Designing a small binder for ribosomal protein uL22

The target was uL22, a protein of the bacterial large ribosomal subunit. Its site comprised a helix, a neighbouring strand and nearby loops.

Target sequence: MIAKAKAFFVRISPYKLRLVADLVRGKNAEEALRTIPFVNKKGAKIVGEVLKSAIANAMNEGDASLHEDELFISRIIVDGGPTMARFKAGAQGRVKPFKHRTSHICIELDRKKN

Starting binder, 82 residues: SVEFFVPIREGLPRERVEAIVEEAVRGHPRISYRARFEPEKGRWYEQITVRIEPDDSPDEAAELIRQGREIAEEVARRIRQQ

The predicted pose of the binder on its target:
């Protein structure tokens, strides 16, 4: 593992976020970044931004021999976070209960070897 | 929340590092920072934390992550230039 990035408490269900994670697992990081903007699913922006953060963490280490195009997504994990009970205004001043699911996501990057 | 880690060059005064980070953060209400030692790497980092709250929409969270990443990259660049 060269670098990783995590985001906690993002407001999207683990199921929906895993759909996007599955599309990019194991792929070259730059290739995944090029395809994510065309993924029409909730969570694509989150996966894209966390992936960019993992790449930035790798590049911020300052290893001059490391090239961004050598990175691949070696591991991507989506865990369930807390479910938040919320209320919103309904008709005629009533309140309606609803729930927000949250997720935690971790993306790990590694360097490809020849 | 999302955390970013920028290695601190050995030999830079703490005041200089803090000035760089404070200037890059520019008082952003969701961003905090502190020095953090990482035992596995045996070196100091500036940890930059972007607060994401459960009520933030996914689009708002994505934008905050982008902002934090750009600040961390700016800090890393400026530290390397010292």
């Amino acid at each position: 593992m060269i670098a990783k990035a995590k985001a906690f408490f993002v407001r999207i269900s683990p199921y929906k976020l895993r759909l996007v994670a599955d599309l990019v697992r194991g792929k070259n990081a730059e290739e995944a970044l090029r395809t994510i903007p065309f993924v029409n699913k909730k969570g694509a922006k989150i996966v894209g931004e966390v992936l960019k953060s993992a790449i930035a963490n790798a590049m911020n280490e300052g290893d001059a021999s490391l090239h961004e195009d050598e990175l691949f997504i070696s591991r991507i994990i989506v865990d369930g976070g807390p479910t938040m009970a919320r209320f919103k205004a309904g008709a005629q001043g009533r309140v309606k209960p609803f729930k927000h699911r949250t997720s935690h996501i971790c993306i790990e990057l590694d360097r490809k070897k020849n | 929340s999302v955390e970013f880690f920028v290695p601190i060059r050995e030999g830079l005064p703490r005041e200089r590092v803090e000035a760089i980070v404070e200037e890059a953060v520019r008082g952003h209400p969701r961003i905090s920072y502190r020095a953090r030692f990482e035992p596995e790497k045996g070196r100091w980092y500036e940890q930059i934390t972007v607060r994401i709250e459960p009520d933030d929409s996914p689009d708002e969270a994505a934008e905050l992550i982008r902002q934090g990443r750009e600040i961390a990259e700016e800090v890393a660049r400026r530290i390397r230039q010292q």

Initially, the binder's first strand ran alongside target A7 and F8, its second helix lay against the target helix, and its K41, R43 and Y45 met target E61. All structures and effects of mutations came from computer prediction, not measurement.

Design 1. With P to G at position 54 and P to I at position 58, the binder was predicted to outperform the starting design. Binder P54, in a loop, had rested against target F9 and M84, whereas glycine only grazed the surface. In the second helix, P58 had touched target R11, while isoleucine reached I12, K42 and I46. This nonpolar patch plausibly suited a branched hydrocarbon, though either mutation could have helped. Both were carried forward.

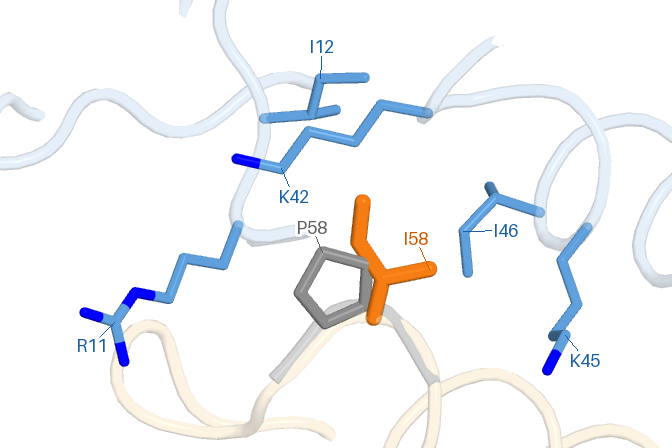
P to I at position 58 (old side chain gray, new orange), with target R11, I12, K42, K45 and I46 in blue. The close-ups each come from a single predicted structure, whose polar contacts are dashed; the text follows the consensus of the predictions, so the two can differ.

Design 2. The variant with E to L at position 3 and P to D at position 7 showed a large loss in predicted affinity against the best design so far. It could not be placed reliably on the target. Binder E3 had made little contact, but P7 had lain against target N60 and E61, where aspartate might have been repelled by the glutamate. Neither mutation was kept.

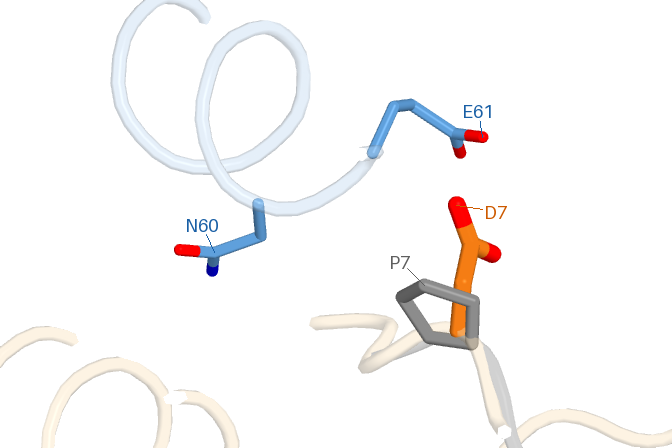
P to D at position 7, overlaid on the earlier pose, with target N60 and E61.

Design 3. Following F to M at position 5 and A to R at position 61, predicted binding was sharply reduced, and the pair was dropped. No dependable complex emerged. Binder F5 had bonded to target N57 through its backbone, which methionine could also offer. Binder A61 sat just beside target I46, perhaps with too little room for a long, charged arginine.

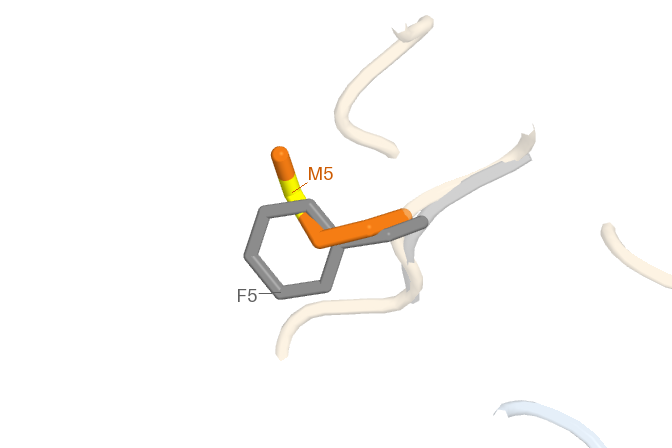
F to M at position 5, overlaid on the earlier pose, with no target residue near enough to draw.

Design 4. Changing F to H at position 5 and A to L at position 62 greatly lowered predicted affinity. The binder's placement became uncertain, and both were discarded. Its A62 had fitted against target K45, so leucine may have crowded the helices. Histidine also put a more polar ring at position 5, and the effects could not be separated.

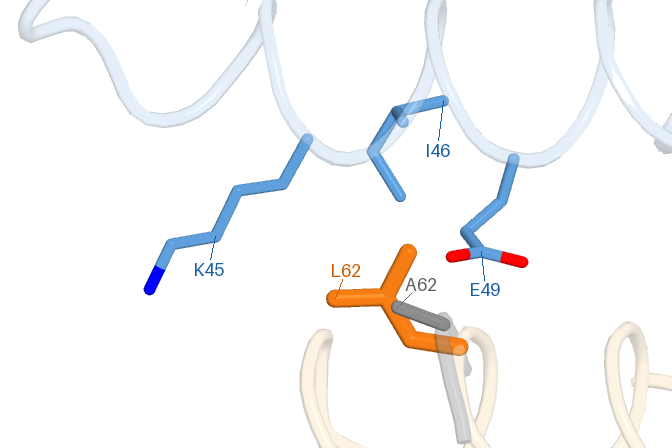
A to L at position 62, with target K45, I46 and E49.

Design 5. Together, E to K at position 3 and E to A at position 73 weakened predicted affinity markedly and were not retained. Binder K3, like the glutamate, only brushed target K6 and N57, though it brought positive charge near a lysine. Alanine gave up binder E73's contact with target A56. Elsewhere, binder I58 gained contact with target R11, but P7 left target N60 and E61, and Y45 lost its hydrogen bond to E61, suggesting a wider shift.

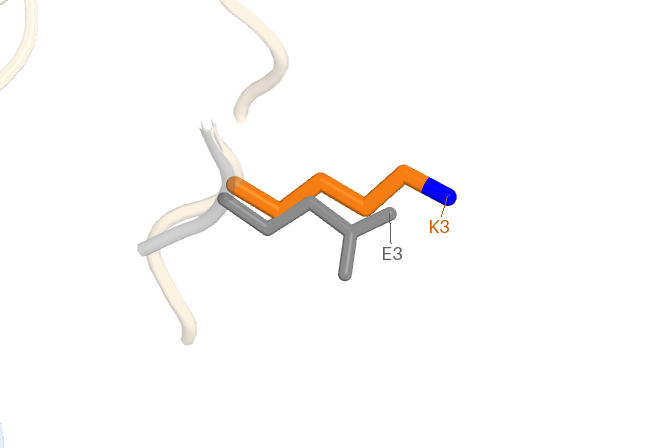
E to K at position 3, with no target residue near enough to draw.

Design 6. Swapping R to M at position 43 and D to E at position 59 gave a much weaker predicted binder, which was set aside. Binder R43 had formed a salt bridge with target E61, and D59 with target K45. Neither replacement held a steady contact. Methionine lacked the charge, while glutamate kept it but perhaps had the wrong reach.

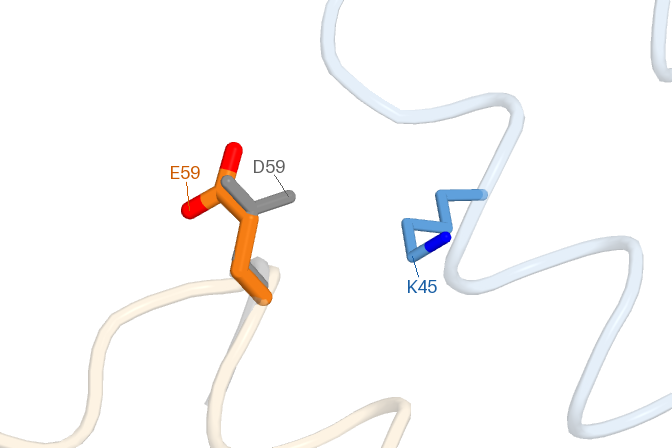
D to E at position 59, with target K45.

Design 7. With V to A at position 2, F to Y at position 5 and E to V at position 73, the binder was predicted to outperform the best design so far. Binder A2 still touched target A7, Y5 kept the backbone bond to target N57, and V73 only skimmed target A56 and N60. Binder R69 gained a hydrogen bond to the backbone of target E49 and contact with S53. The helix may have settled more closely, but no single mutation could be credited. All three were kept.

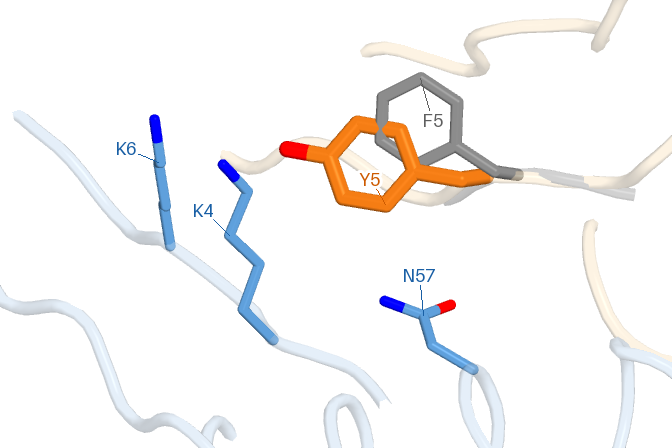
F to Y at position 5, with target K4, K6 and N57.

Design 8. The variant with I to L at position 52 and I to D at position 58 suffered a large loss in predicted affinity and was dropped. Binder loop position 52 remained in light contact with the target strand. At position 58, aspartate retained target K42 but lost I12 and I46, as expected of a short, charged group at a nonpolar patch. Binder D55 also lost a hydrogen bond to target H100.

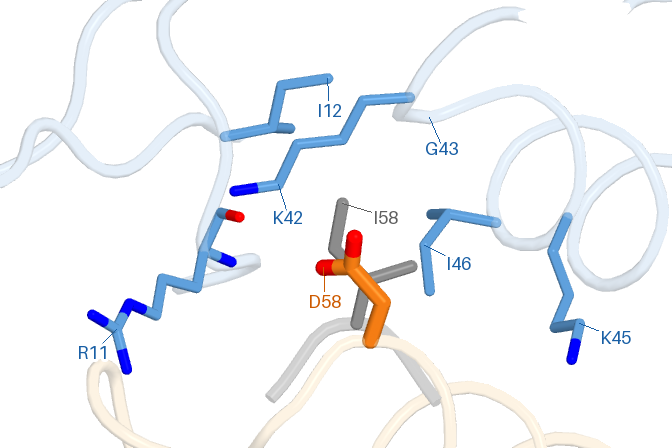
I to D at position 58, with target residues including I12, K42 and I46.

Design 9. Following E to T at position 3, D to N at position 59 and V to L at position 73, predicted binding fell steeply, with no trustworthy arrangement found. Binder E3 had by now paired its backbone with target K6, and V73 was peripheral. Asparagine removed the charge behind binder D59's salt bridge to target K45, one possible cause. None was kept.

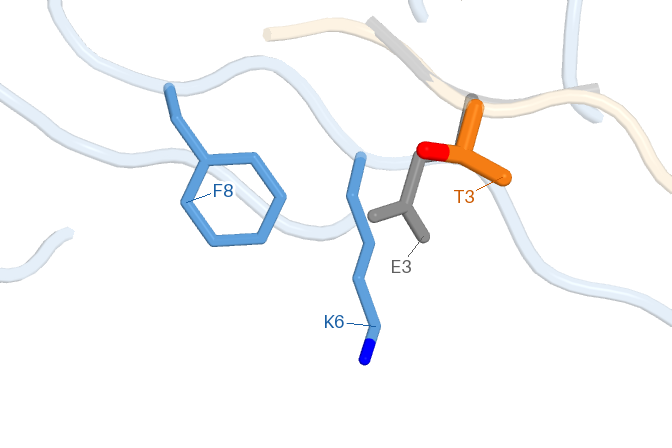
E to T at position 3, overlaid on the earlier pose, with target K6 and F8.

Design 10. Changing F to N at position 4 and E to D at position 53 raised predicted affinity, and both were carried forward. Binder F4 had leaned on target S53, while asparagine only grazed S53 and N57. Binder D53, in a loop, lightly touched target M84 as well as F9. These sparse contacts did not explain the gain.

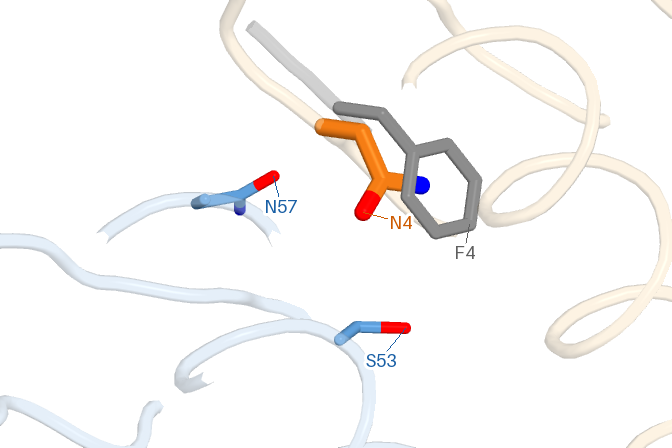
F to N at position 4, with target S53 and N57.

Design 11. Together, Y to K at position 45 and I to F at position 65 severely weakened predicted affinity and were discarded. The complex could not be modelled with confidence. Binder Y45 had offered target E61 both a hydrogen bond and a ring to rest against, and lysine lacked that shape despite its complementary charge. Binder I65 had lain against target E49, where phenylalanine may have been too bulky.

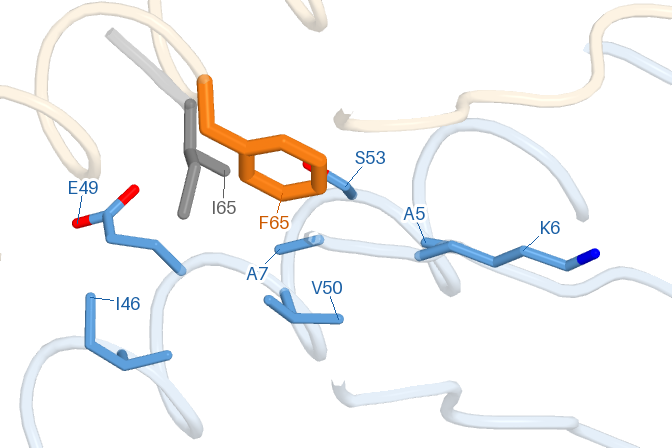
I to F at position 65, overlaid on the earlier pose, with target residues including A7, I46, E49, V50 and S53.

Design 12. Swapping A to V at position 61 and R to E at position 69 left a far weaker predicted binder with no reliable placement. Binder R69 had formed a salt bridge and hydrogen bond with target E49 while stretching across K52, S53 and A56. Glutamate would have faced E49 with a like charge, and valine added bulk near target I46. Neither was retained.

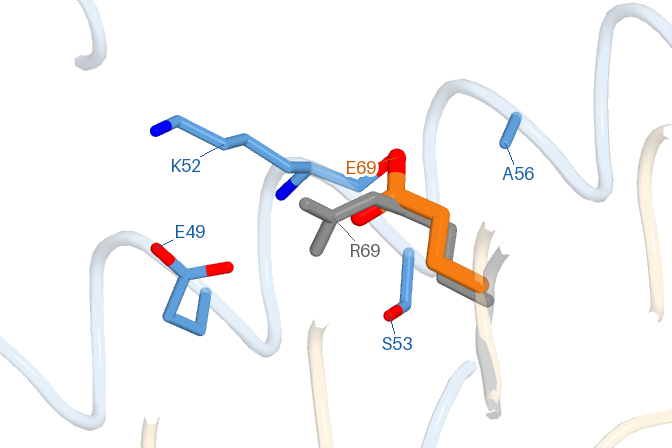
R to E at position 69, overlaid on the earlier pose, with target E49, K52, S53 and A56.

Design 13. With S to E at position 1, N to S at position 4 and E to L at position 38, the best design so far remained the better predicted binder and was kept. Binder E1 preserved the backbone bond to target F8 and added contact with it. Binder S4 no longer reached target S53, and L38 lost a faint contact with target K4. Binder Y5 gained a backbone bond to target N57, but E3 lost contact with target F8 and R43 its salt bridge to target E61, which may have outweighed the gains.

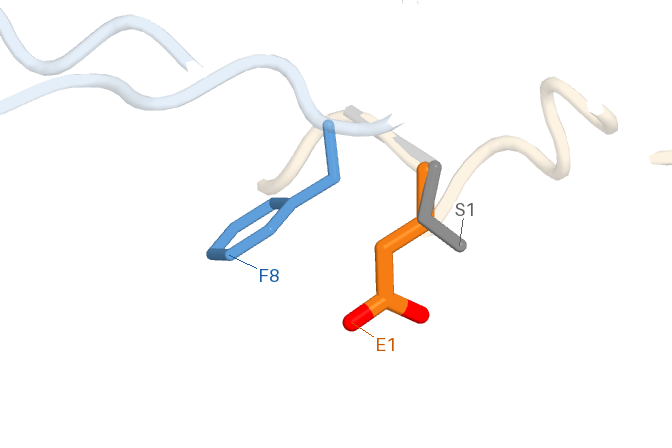
S to E at position 1, with target F8.

Design 14. The variant with I to V at position 58 and D to A at position 59 showed a steep loss in predicted affinity and was abandoned. Its position on the target was unresolved. Valine shortened the side chain that had spanned target I12, K42, K45 and I46, while alanine could not form the salt bridge to K45. Either could have been responsible.

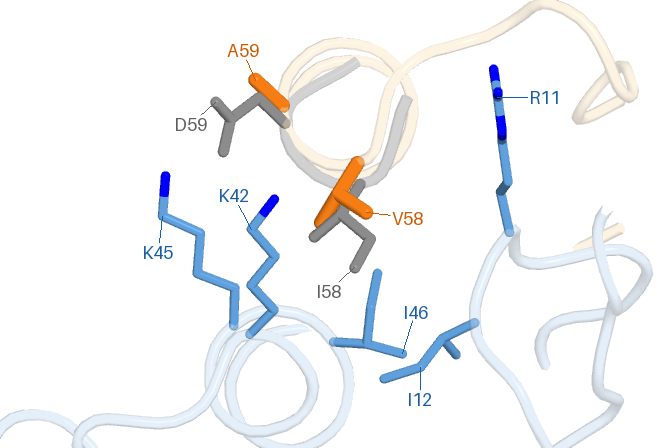
I to V at position 58 and D to A at position 59, overlaid on the earlier pose, with target R11, I12, K42, K45 and I46.

Design 15. Following N to Q at position 4 and A to G at position 76, predicted binding was greatly reduced, and neither was kept. No convincing complex was obtained. Glutamine lengthened a binder side chain close to target S53 and N57. Glycine removed the methyl group that had met target N60 and may have loosened the binder's helix.

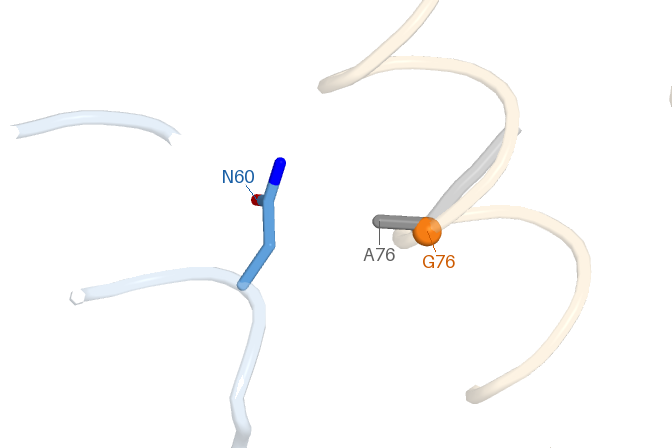
A to G at position 76, overlaid on the earlier pose, with target N60.

Design 16. Changing E to A at position 3 and D to E at position 59 lowered predicted affinity drastically, leaving the placement uncertain. Binder E3 had paired with the backbone of target K6 and lain against F8, which alanine might not reach. Glutamate at position 59 may again have been poorly sized for target K45. Both were dropped.

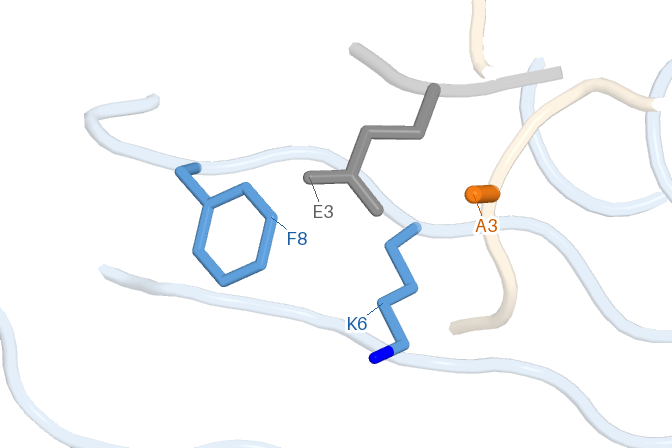
E to A at position 3, overlaid on the earlier pose, with target K6 and F8.

The best overall was design 10, which included the mutations from designs 1 and 7. It was predicted to bind far better than the starting design, with a confidently modelled interface.

Final sequence: SAENYVPIREGLPRERVEAIVEEAVRGHPRISYRARFEPEKGRWYEQITVRIDGDDSIDEAAELIRQGREIAVEVARRIRQQ

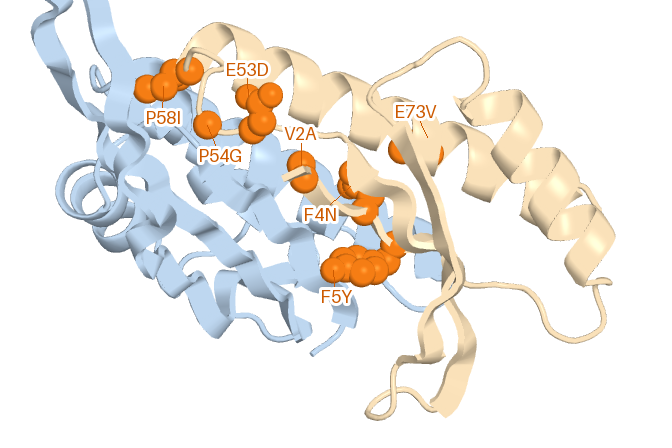
The final complex, with the target pale blue, the binder pale orange and the mutated side chains as orange spheres.

For this target, the predictions favored backbone pairing of binder S1, E3 and G54 with target F8, K6 and F9, respectively, and a nonpolar isoleucine at position 58 against target I12 and I46. They favored complementary charges: binder D55 with target R86, D59 with target K45, R69 with target E49, and K41 and R43 with target E61, supported by binder Y45's ring and hydroxyl. Compact nonpolar side chains at binder positions 7, 65 and 76 completed the interface.

The predictions disfavored acids at binder positions 7, 58 and 69, extra bulk at 61, 62 and 65, glycine at 76, and every tested replacement of E3 or D59. Because mutations always came in groups, these preferences for individual positions remained inferences.